# Side-chain changes in a minibinder against a DinB family protein

The starting design is a 63-residue minibinder that lays two helices across its target, a DinB family protein from Bacteroidota.

Target: MTLEQIMVKMTFDRWNALMKQFNTVLESLSDEQLQQEISPGRNRGIYLLGHLTAVHDSMIPLLDLGEKLYPEMEETFLRQPDRAAAQMPSAETLRHAWQQVSAVLDGHFAQMQPSDWFLKHTAVSTEDFANEPYRNKLNIIVTRASHLAYHLGQFILIR

Starting design: RLSREEAEEIEREFEKNVGDAFRRALRAYLNGKLSESEFLFKFLSLLEFLEFFGEFFEEYFGV

A model of the two together, with the target as the first chain:
Amino acid sequence: MTLEQIMVKMTFDRWNALMKQFNTVLESLSDEQLQQEISPGRNRGIYLLGHLTAVHDSMIPLLDLGEKLYPEMEETFLRQPDRAAAQMPSAETLRHAWQQVSAVLDGHFAQMQPSDWFLKHTAVSTEDFANEPYRNKLNIIVTRASHLAYHLGQFILIR
Amino acid sequence: RLSREEAEEIEREFEKNVGDAFRRALRAYLNGKLSESEFLFKFLSLLEFLEFFGEFFEEYFGV
Repeated sequence: MTLEQIMVKMTFDRWNALMKQFNTVLESLSDEQLQQEISPGRNRGIYLLGHLTAVHDSMIPLLDLGEKLYPEMEETFLRQPDRAAAQMPSAETLRHAWQQVSAVLDGHFAQMQPSDWFLKHTAVSTEDFANEPYRNKLNIIVTRASHLAYHLGQFILIR
Repeated sequence: RLSREEAEEIEREFEKNVGDAFRRALRAYLNGKLSESEFLFKFLSLLEFLEFFGEFFEEYFGV
């Protein structure tokens, strides 16, 4: 295997494991449990689900894979804290959005070659990338894996 | 107890630190400061941290 092939494989072994762990916890929770805060005064599970969905949806354009599926979620789940929005989507709506964003990303990942992950992402200019080739698509998925791991650690606190 | 703002800052710094570690290791390898095996050890260690973080929660909190 080439170094690029090894790096991509190692990254996706982690990403897939984290996604499986998160989905296992999510599927174990009732809609009522999702309304609970991870601890008193903190974010609710339903807000964290919407936040993770919106962050992963943002990866689609960041990886040059197309447009967001749910651009309307940005305000509530990226720009505002929990309980700031007048309306919260239902647990059913957010579970569906999560599943759709996850499936679209998985479909793209399955079509990508190892070398594609070493191309620039859309938040870096061609000029900057020429000098900083480590600002690539693999950098994005590694940082999003860390974000997922962080919120998984919060999600397991929901009772 | 941390305020909401303090907790959000810790979250941002965590993700930033992982991304910085990735970029530092790859930059060092591309500039010839790390061998391939030294780089792969650092890269594996970074990714193992993410898995170990989840395993730590399972062991410590019983999930």

All structures and outcomes here are computed, not measured.

The binder's first helix runs along target Tyr150, Ser146, Val142 and Tyr134. Its second sets Phe39, Phe43 and Leu47 against the nonpolar patch of target Leu3, Met7 and Met10, while binder Glu51 forms a salt bridge with target Arg14.

## F39L

F39L comes out ahead of the starting design in the prediction and is kept. In the second helix, leucine meets target Leu3 and Met7 just as phenylalanine does, and binder Leu40 gains target Ile6. The smaller side chain may let the helices settle together.

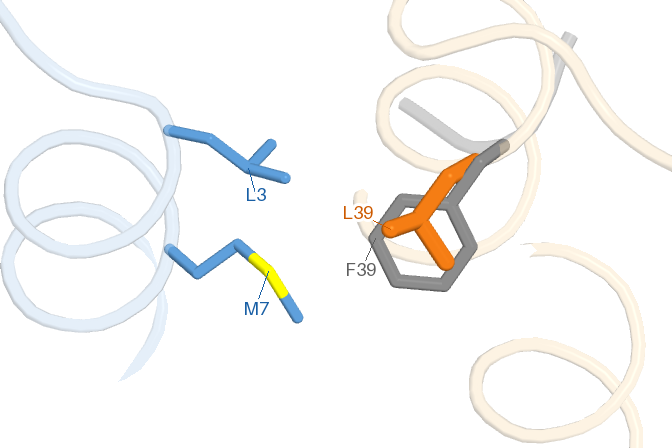
F39L beside target Leu3 and Met7, with the old side chain gray, the new one orange and target residues blue. These views use one predicted model apiece and draw its polar contacts as dashes; the text goes by what most predictions agree on, which may be fewer bonds.

## L46F

L46F scores far below the best design so far. Leu46, in the second helix, only grazes target Val142, and with phenylalanine the binder cannot be placed reliably. There may be no room for a ring.

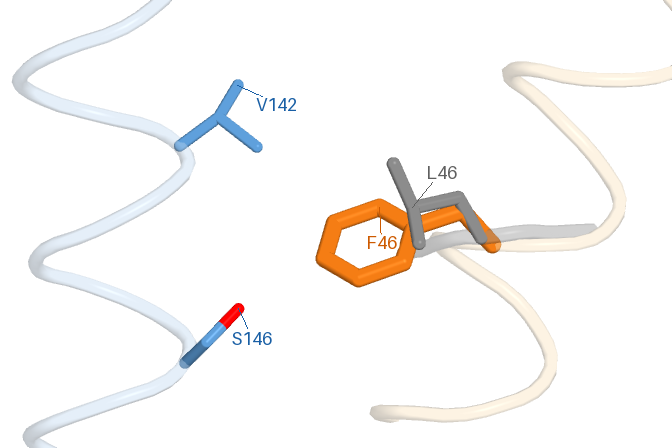
L46F with target Val142 and Ser146.

## L39I and F43E

Together, L39I and F43E rank far worse, leaving the pose uncertain. Beforehand, binder Leu39 covers target Leu3 and Met7, and Phe43 covers target Met7, Met10 and Val142. A charge in this greasy patch is a plausible cause, though neither change is isolated.

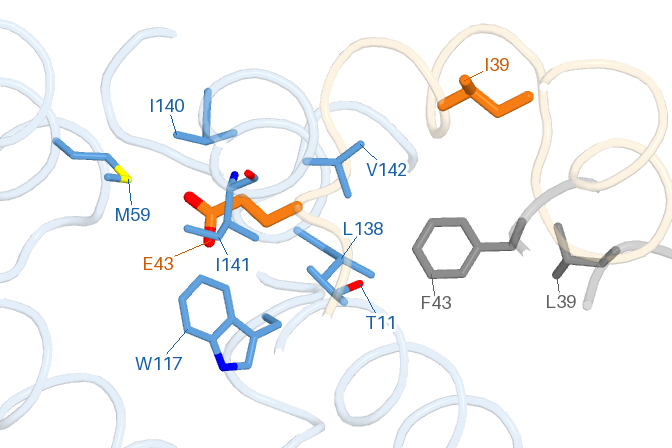
F43E and L39I, laid onto the earlier pose, with target Thr11, Leu138 and Val142.

## E11F, L26E and E58Y

The candidate with E11F, L26E and E58Y underperforms in silico. Phe11 keeps target Tyr150 but loses glutamate's hydrogen bond to target His151. Glu26 adds target Met7 to Tyr134, and Tyr58 reaches target Gly153, Gln154 and Leu157. Binder Phe14, however, leaves target Ser146 and Tyr150, and such losses may outweigh the gains.

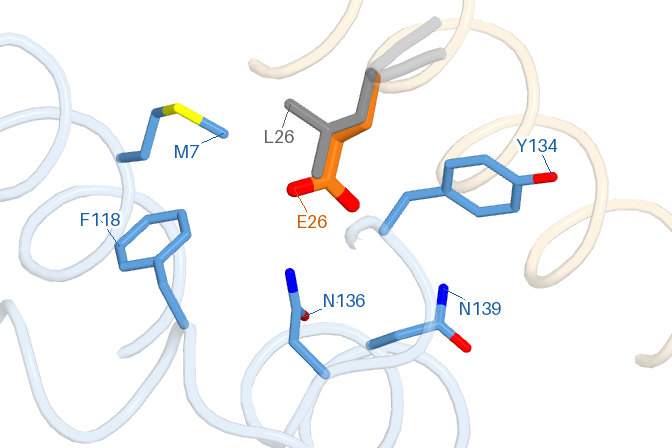
L26E among target Met7, Tyr134 and Asn139.

## E8D and L30Y

With E8D and L30Y, the design ranks better, and both first-helix changes carry forward. Position 8 has no lasting target contact either way. Tyr30 extends leucine's contact with target Pro133 to Tyr134, and binder Phe22 gains target Asn136. Broader coverage of this loop may explain the pair's advantage.

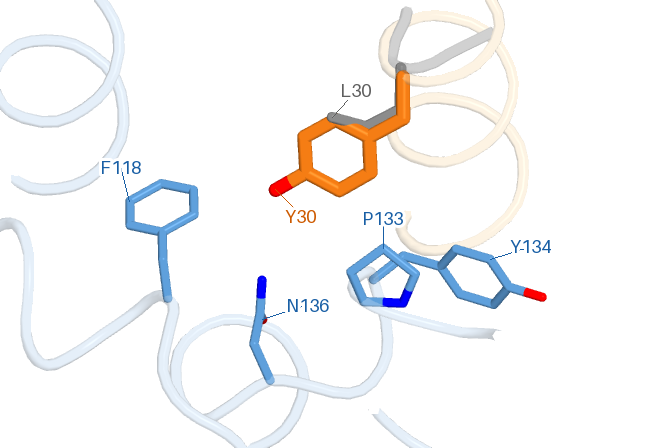
L30Y near target Pro133, Tyr134 and Asn136.

## E9D, G19N and G54L

E9D, G19N and G54L jointly score above the best design so far and are all adopted. Position 9 still lacks a steady partner, but side chains replace two glycines that hardly reach the target. Asn19 hydrogen-bonds to target Asn139 and meets Thr143, while Leu54 rests against target Leu152. Filling either gap could help.

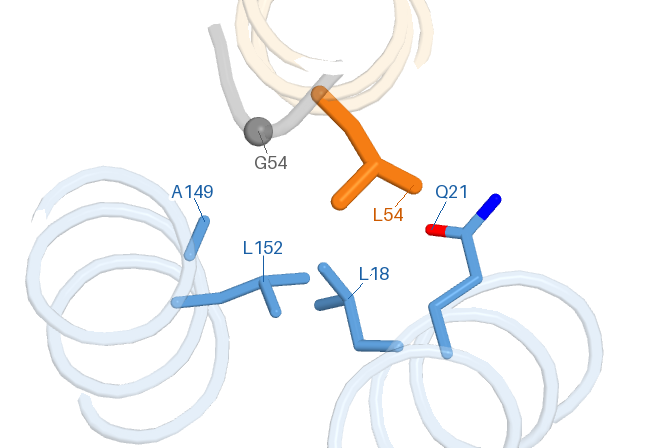
G54L with target Leu18, Ala149 and Leu152.

## E11L

E11L outperforms the best design so far in silico and is retained. Glu11, in the first helix, touches target Tyr150 and hydrogen-bonds to His151; leucine lies against target Tyr150, Gly153 and Gln154. The pose shifts, bringing binder Arg4 to the backbone of target Glu37 and Ile38, while binder Phe14 loses target Ser146 and Tyr150. A compact nonpolar residue seems to suit the shallow surface around the target's glycine.

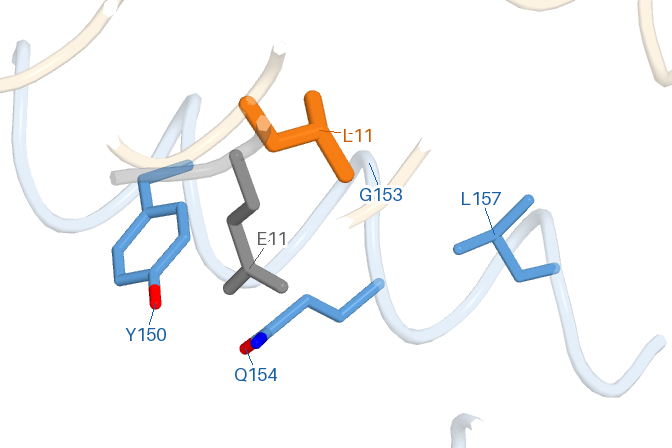
E11L, with the old binder laid onto the new pose, beside target Tyr150, Gly153 and Gln154.

## L11Y, N19Q and E58D

The prediction puts L11Y, N19Q and E58D far behind. Tyr11 trades target Gln154 for Ala149. Position 19 swaps its hydrogen bond, now with target Ser146, for one to the backbone of target Thr143. Asp58 preserves the salt bridge to target Arg159, so added bulk at 11 or 19 is the likelier problem.

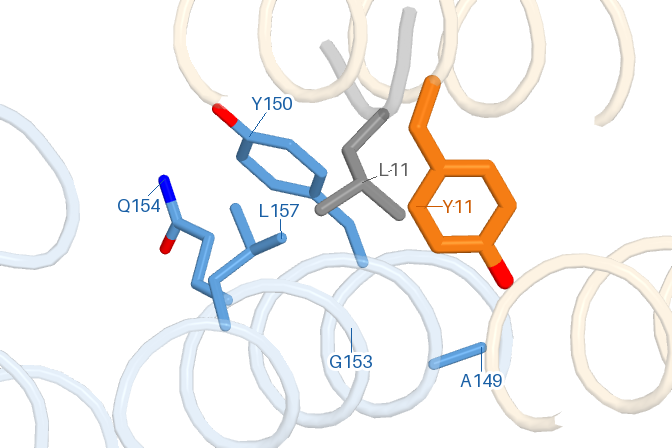
L11Y against target Ala149, Tyr150 and Gly153.

## R12K

R12K ranks about level and is not kept. Lysine holds this first-helix position's contact with target Tyr150 and avoids arginine's close approach to the like-charged target Arg42. That repulsion apparently costs little.

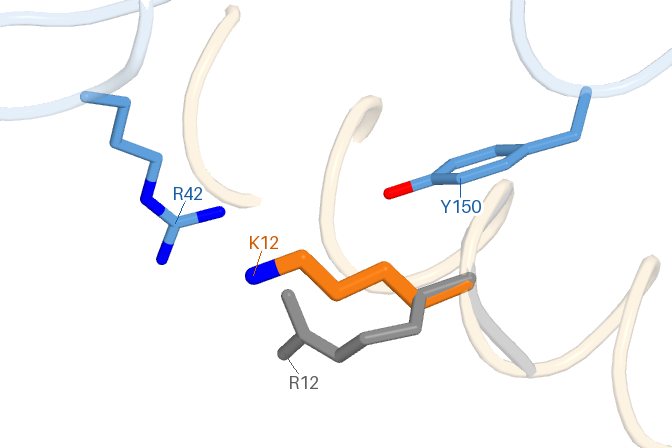
R12K with target Arg42 and Tyr150.

## R4K and R27K

Pairing R4K with R27K leaves the ranking essentially unchanged, so both arginines stay. Lys4 keeps a hydrogen bond to the backbone of target Leu157 but drops those to target Glu37 and Ile38, which appear dispensable. Lys27 still meets target Tyr134.

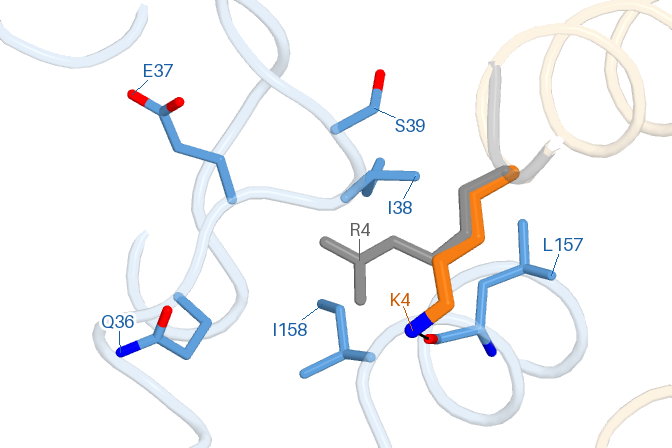
R4K near target Glu37, Ile38 and Leu157.

## R27K

Alone, R27K roughly ties with the best design so far and is set aside. Either long, positive side chain can lean on target Tyr134.

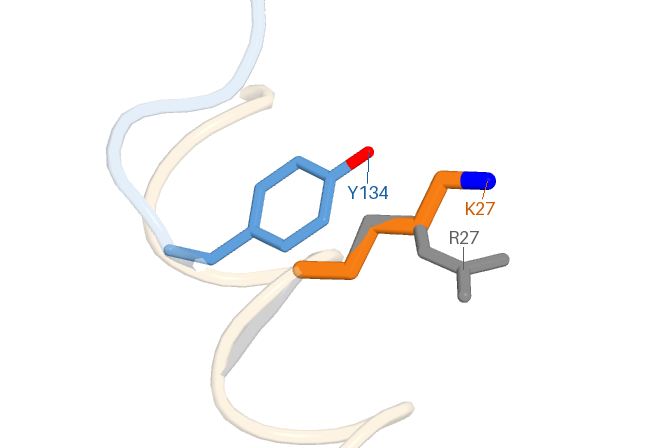
R27K beside target Tyr134.

## L54F

L54F ranks worse. Leucine in the second helix spans target Ala149 and Leu152, whereas phenylalanine retains only the latter. The rigid ring probably fits this space less well.

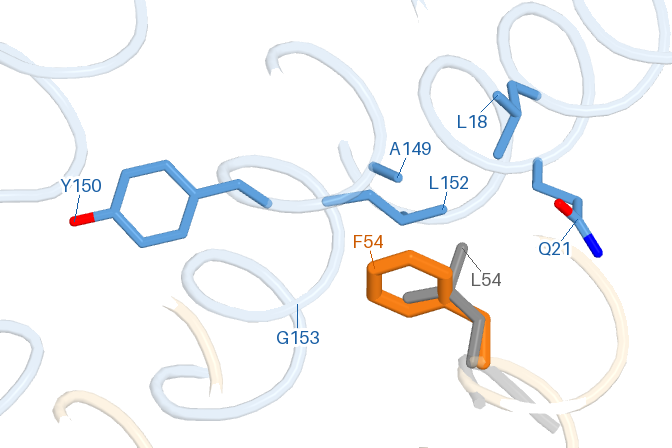
L54F among target Leu18, Ala149 and Leu152.

## R12K, F43Y and F57I

The combination of R12K, F43Y and F57I scores about the same and is not adopted. Lys12 stays on target Tyr150. Tyr43 keeps target Met7 and Val142 and adds a hydrogen bond to target Thr11, while Ile57 largely gives up phenylalanine's contact with target Gly153, Ile156 and Leu157. A gain and a loss may cancel.

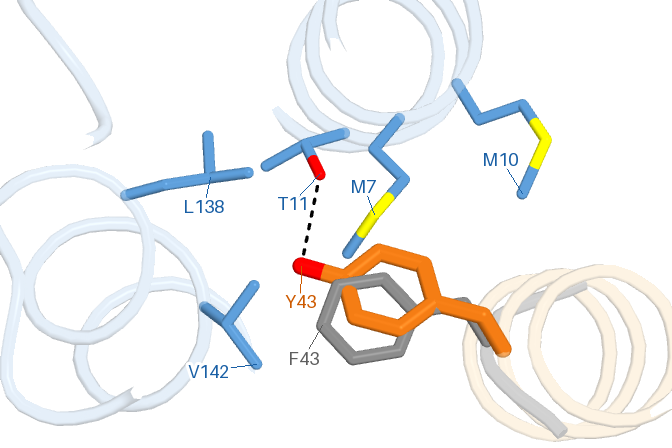
F43Y with target Met7, Thr11 and Val142.

## L11K and L50Q

L11K with L50Q falls far behind in the prediction. Lys11 leaves target Gly153 and Gln154 for a hydrogen bond to target His151. Gln50 exchanges leucine's packing against target Arg14 and Ala145 for hydrogen bonds to target Ser146 and the Val142 backbone. The pose shifts, and the polar contacts seem poor compensation for two leucines.

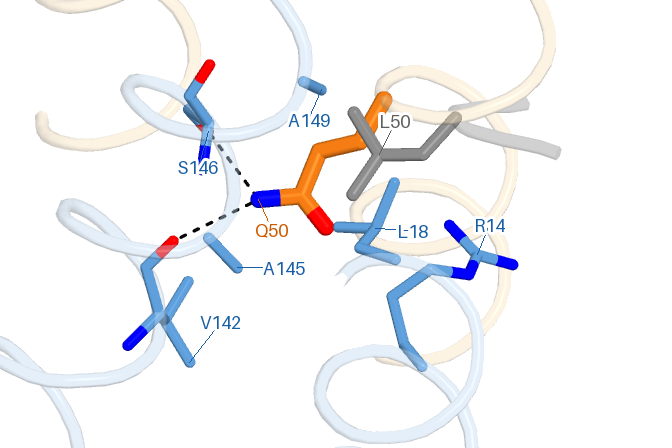
L50Q near target Arg14, Val142 and Ser146.

## F22D and E36D

F22D and E36D underperform by a wide margin in silico. Phe22 sits against target Val142, but aspartate finds no stable partner, and position 36 moves from target Leu3 to Pro133. Replacing a central ring with a charge is the suspected, though unisolated, cause.

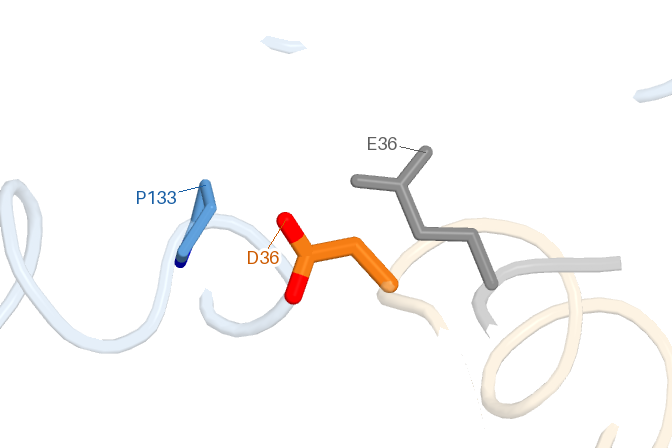
E36D, with the old binder laid onto the new pose, beside target Pro133.

## L50S

L50S scores below the best design so far. Serine hydrogen-bonds to target Arg14 but loses leucine's packing against that residue and target Ala145. As in the glutamine candidate, nonpolar bulk here appears worth more than hydrogen bonds.

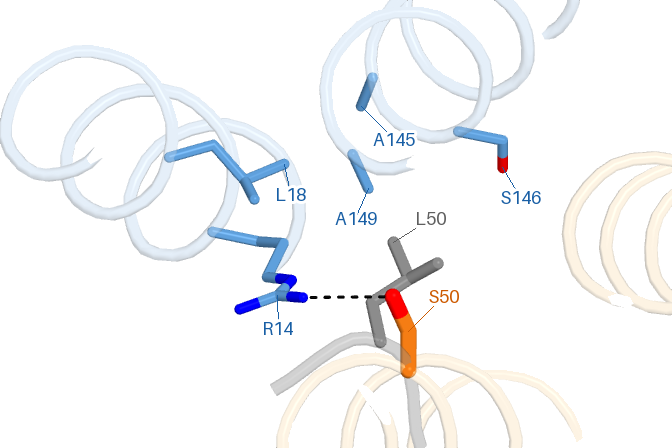
L50S with target Arg14, Leu18 and Ala145.

## Y30F and L47S

Y30F plus L47S ranks worse. Phe30 keeps target Pro133 and Tyr134 and adds Phe118. Leu47 covers target Met10, Thr11 and Arg14, whereas serine only brushes the arginine, so lost second-helix packing is the more likely reason.

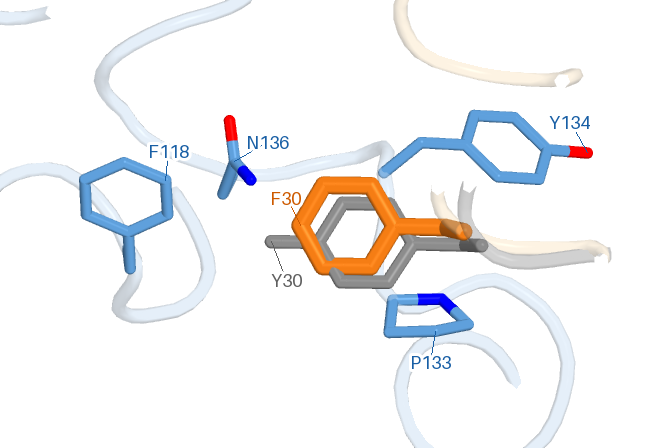
Y30F near target Phe118, Pro133 and Tyr134.

## The final design and what the target wants

The overall best carries E8D, E9D, E11L, G19N, L30Y, F39L and G54L. It ranks far better than the start, and its interface is predicted with confidence.

Final design: RLSREEADDILREFEKNVNDAFRRALRAYYNGKLSESELLFKFLSLLEFLEFFLEFFEEYFGV

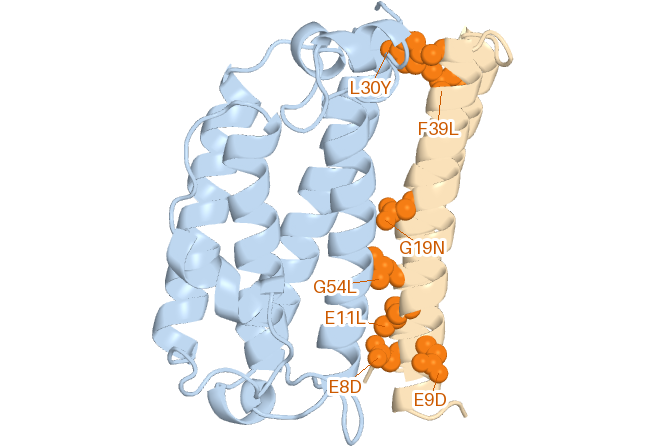
The final complex, with the target pale blue, the binder pale orange and side chains that differ from the start as orange spheres.

The predictions favor nonpolar side chains of fitting size along both binder helices. Single changes support leucine at 39 against target Met7, at 11 against target Tyr150 and Gly153, at 50 against target Arg14 and Ala145, and at 54 against target Ala149 and Leu152. Combined changes suggest, less firmly, aromatic rings at 22 and 43 around target Val142, leucine at 47, tyrosine at 30 and asparagine at 19.

Acidic binder residues form modelled salt bridges to target Arg14, Arg42 and Arg159, though their value is not tested alone. Lysine serves about as well as arginine at binder positions 4, 12 and 27.

The predictions argue against replacing leucine with phenylalanine at 39, 46 or 54, and against trading nonpolar packing at 50 for hydrogen bonds. On the evidence of combined changes, they also disfavor charges at 22 or 43.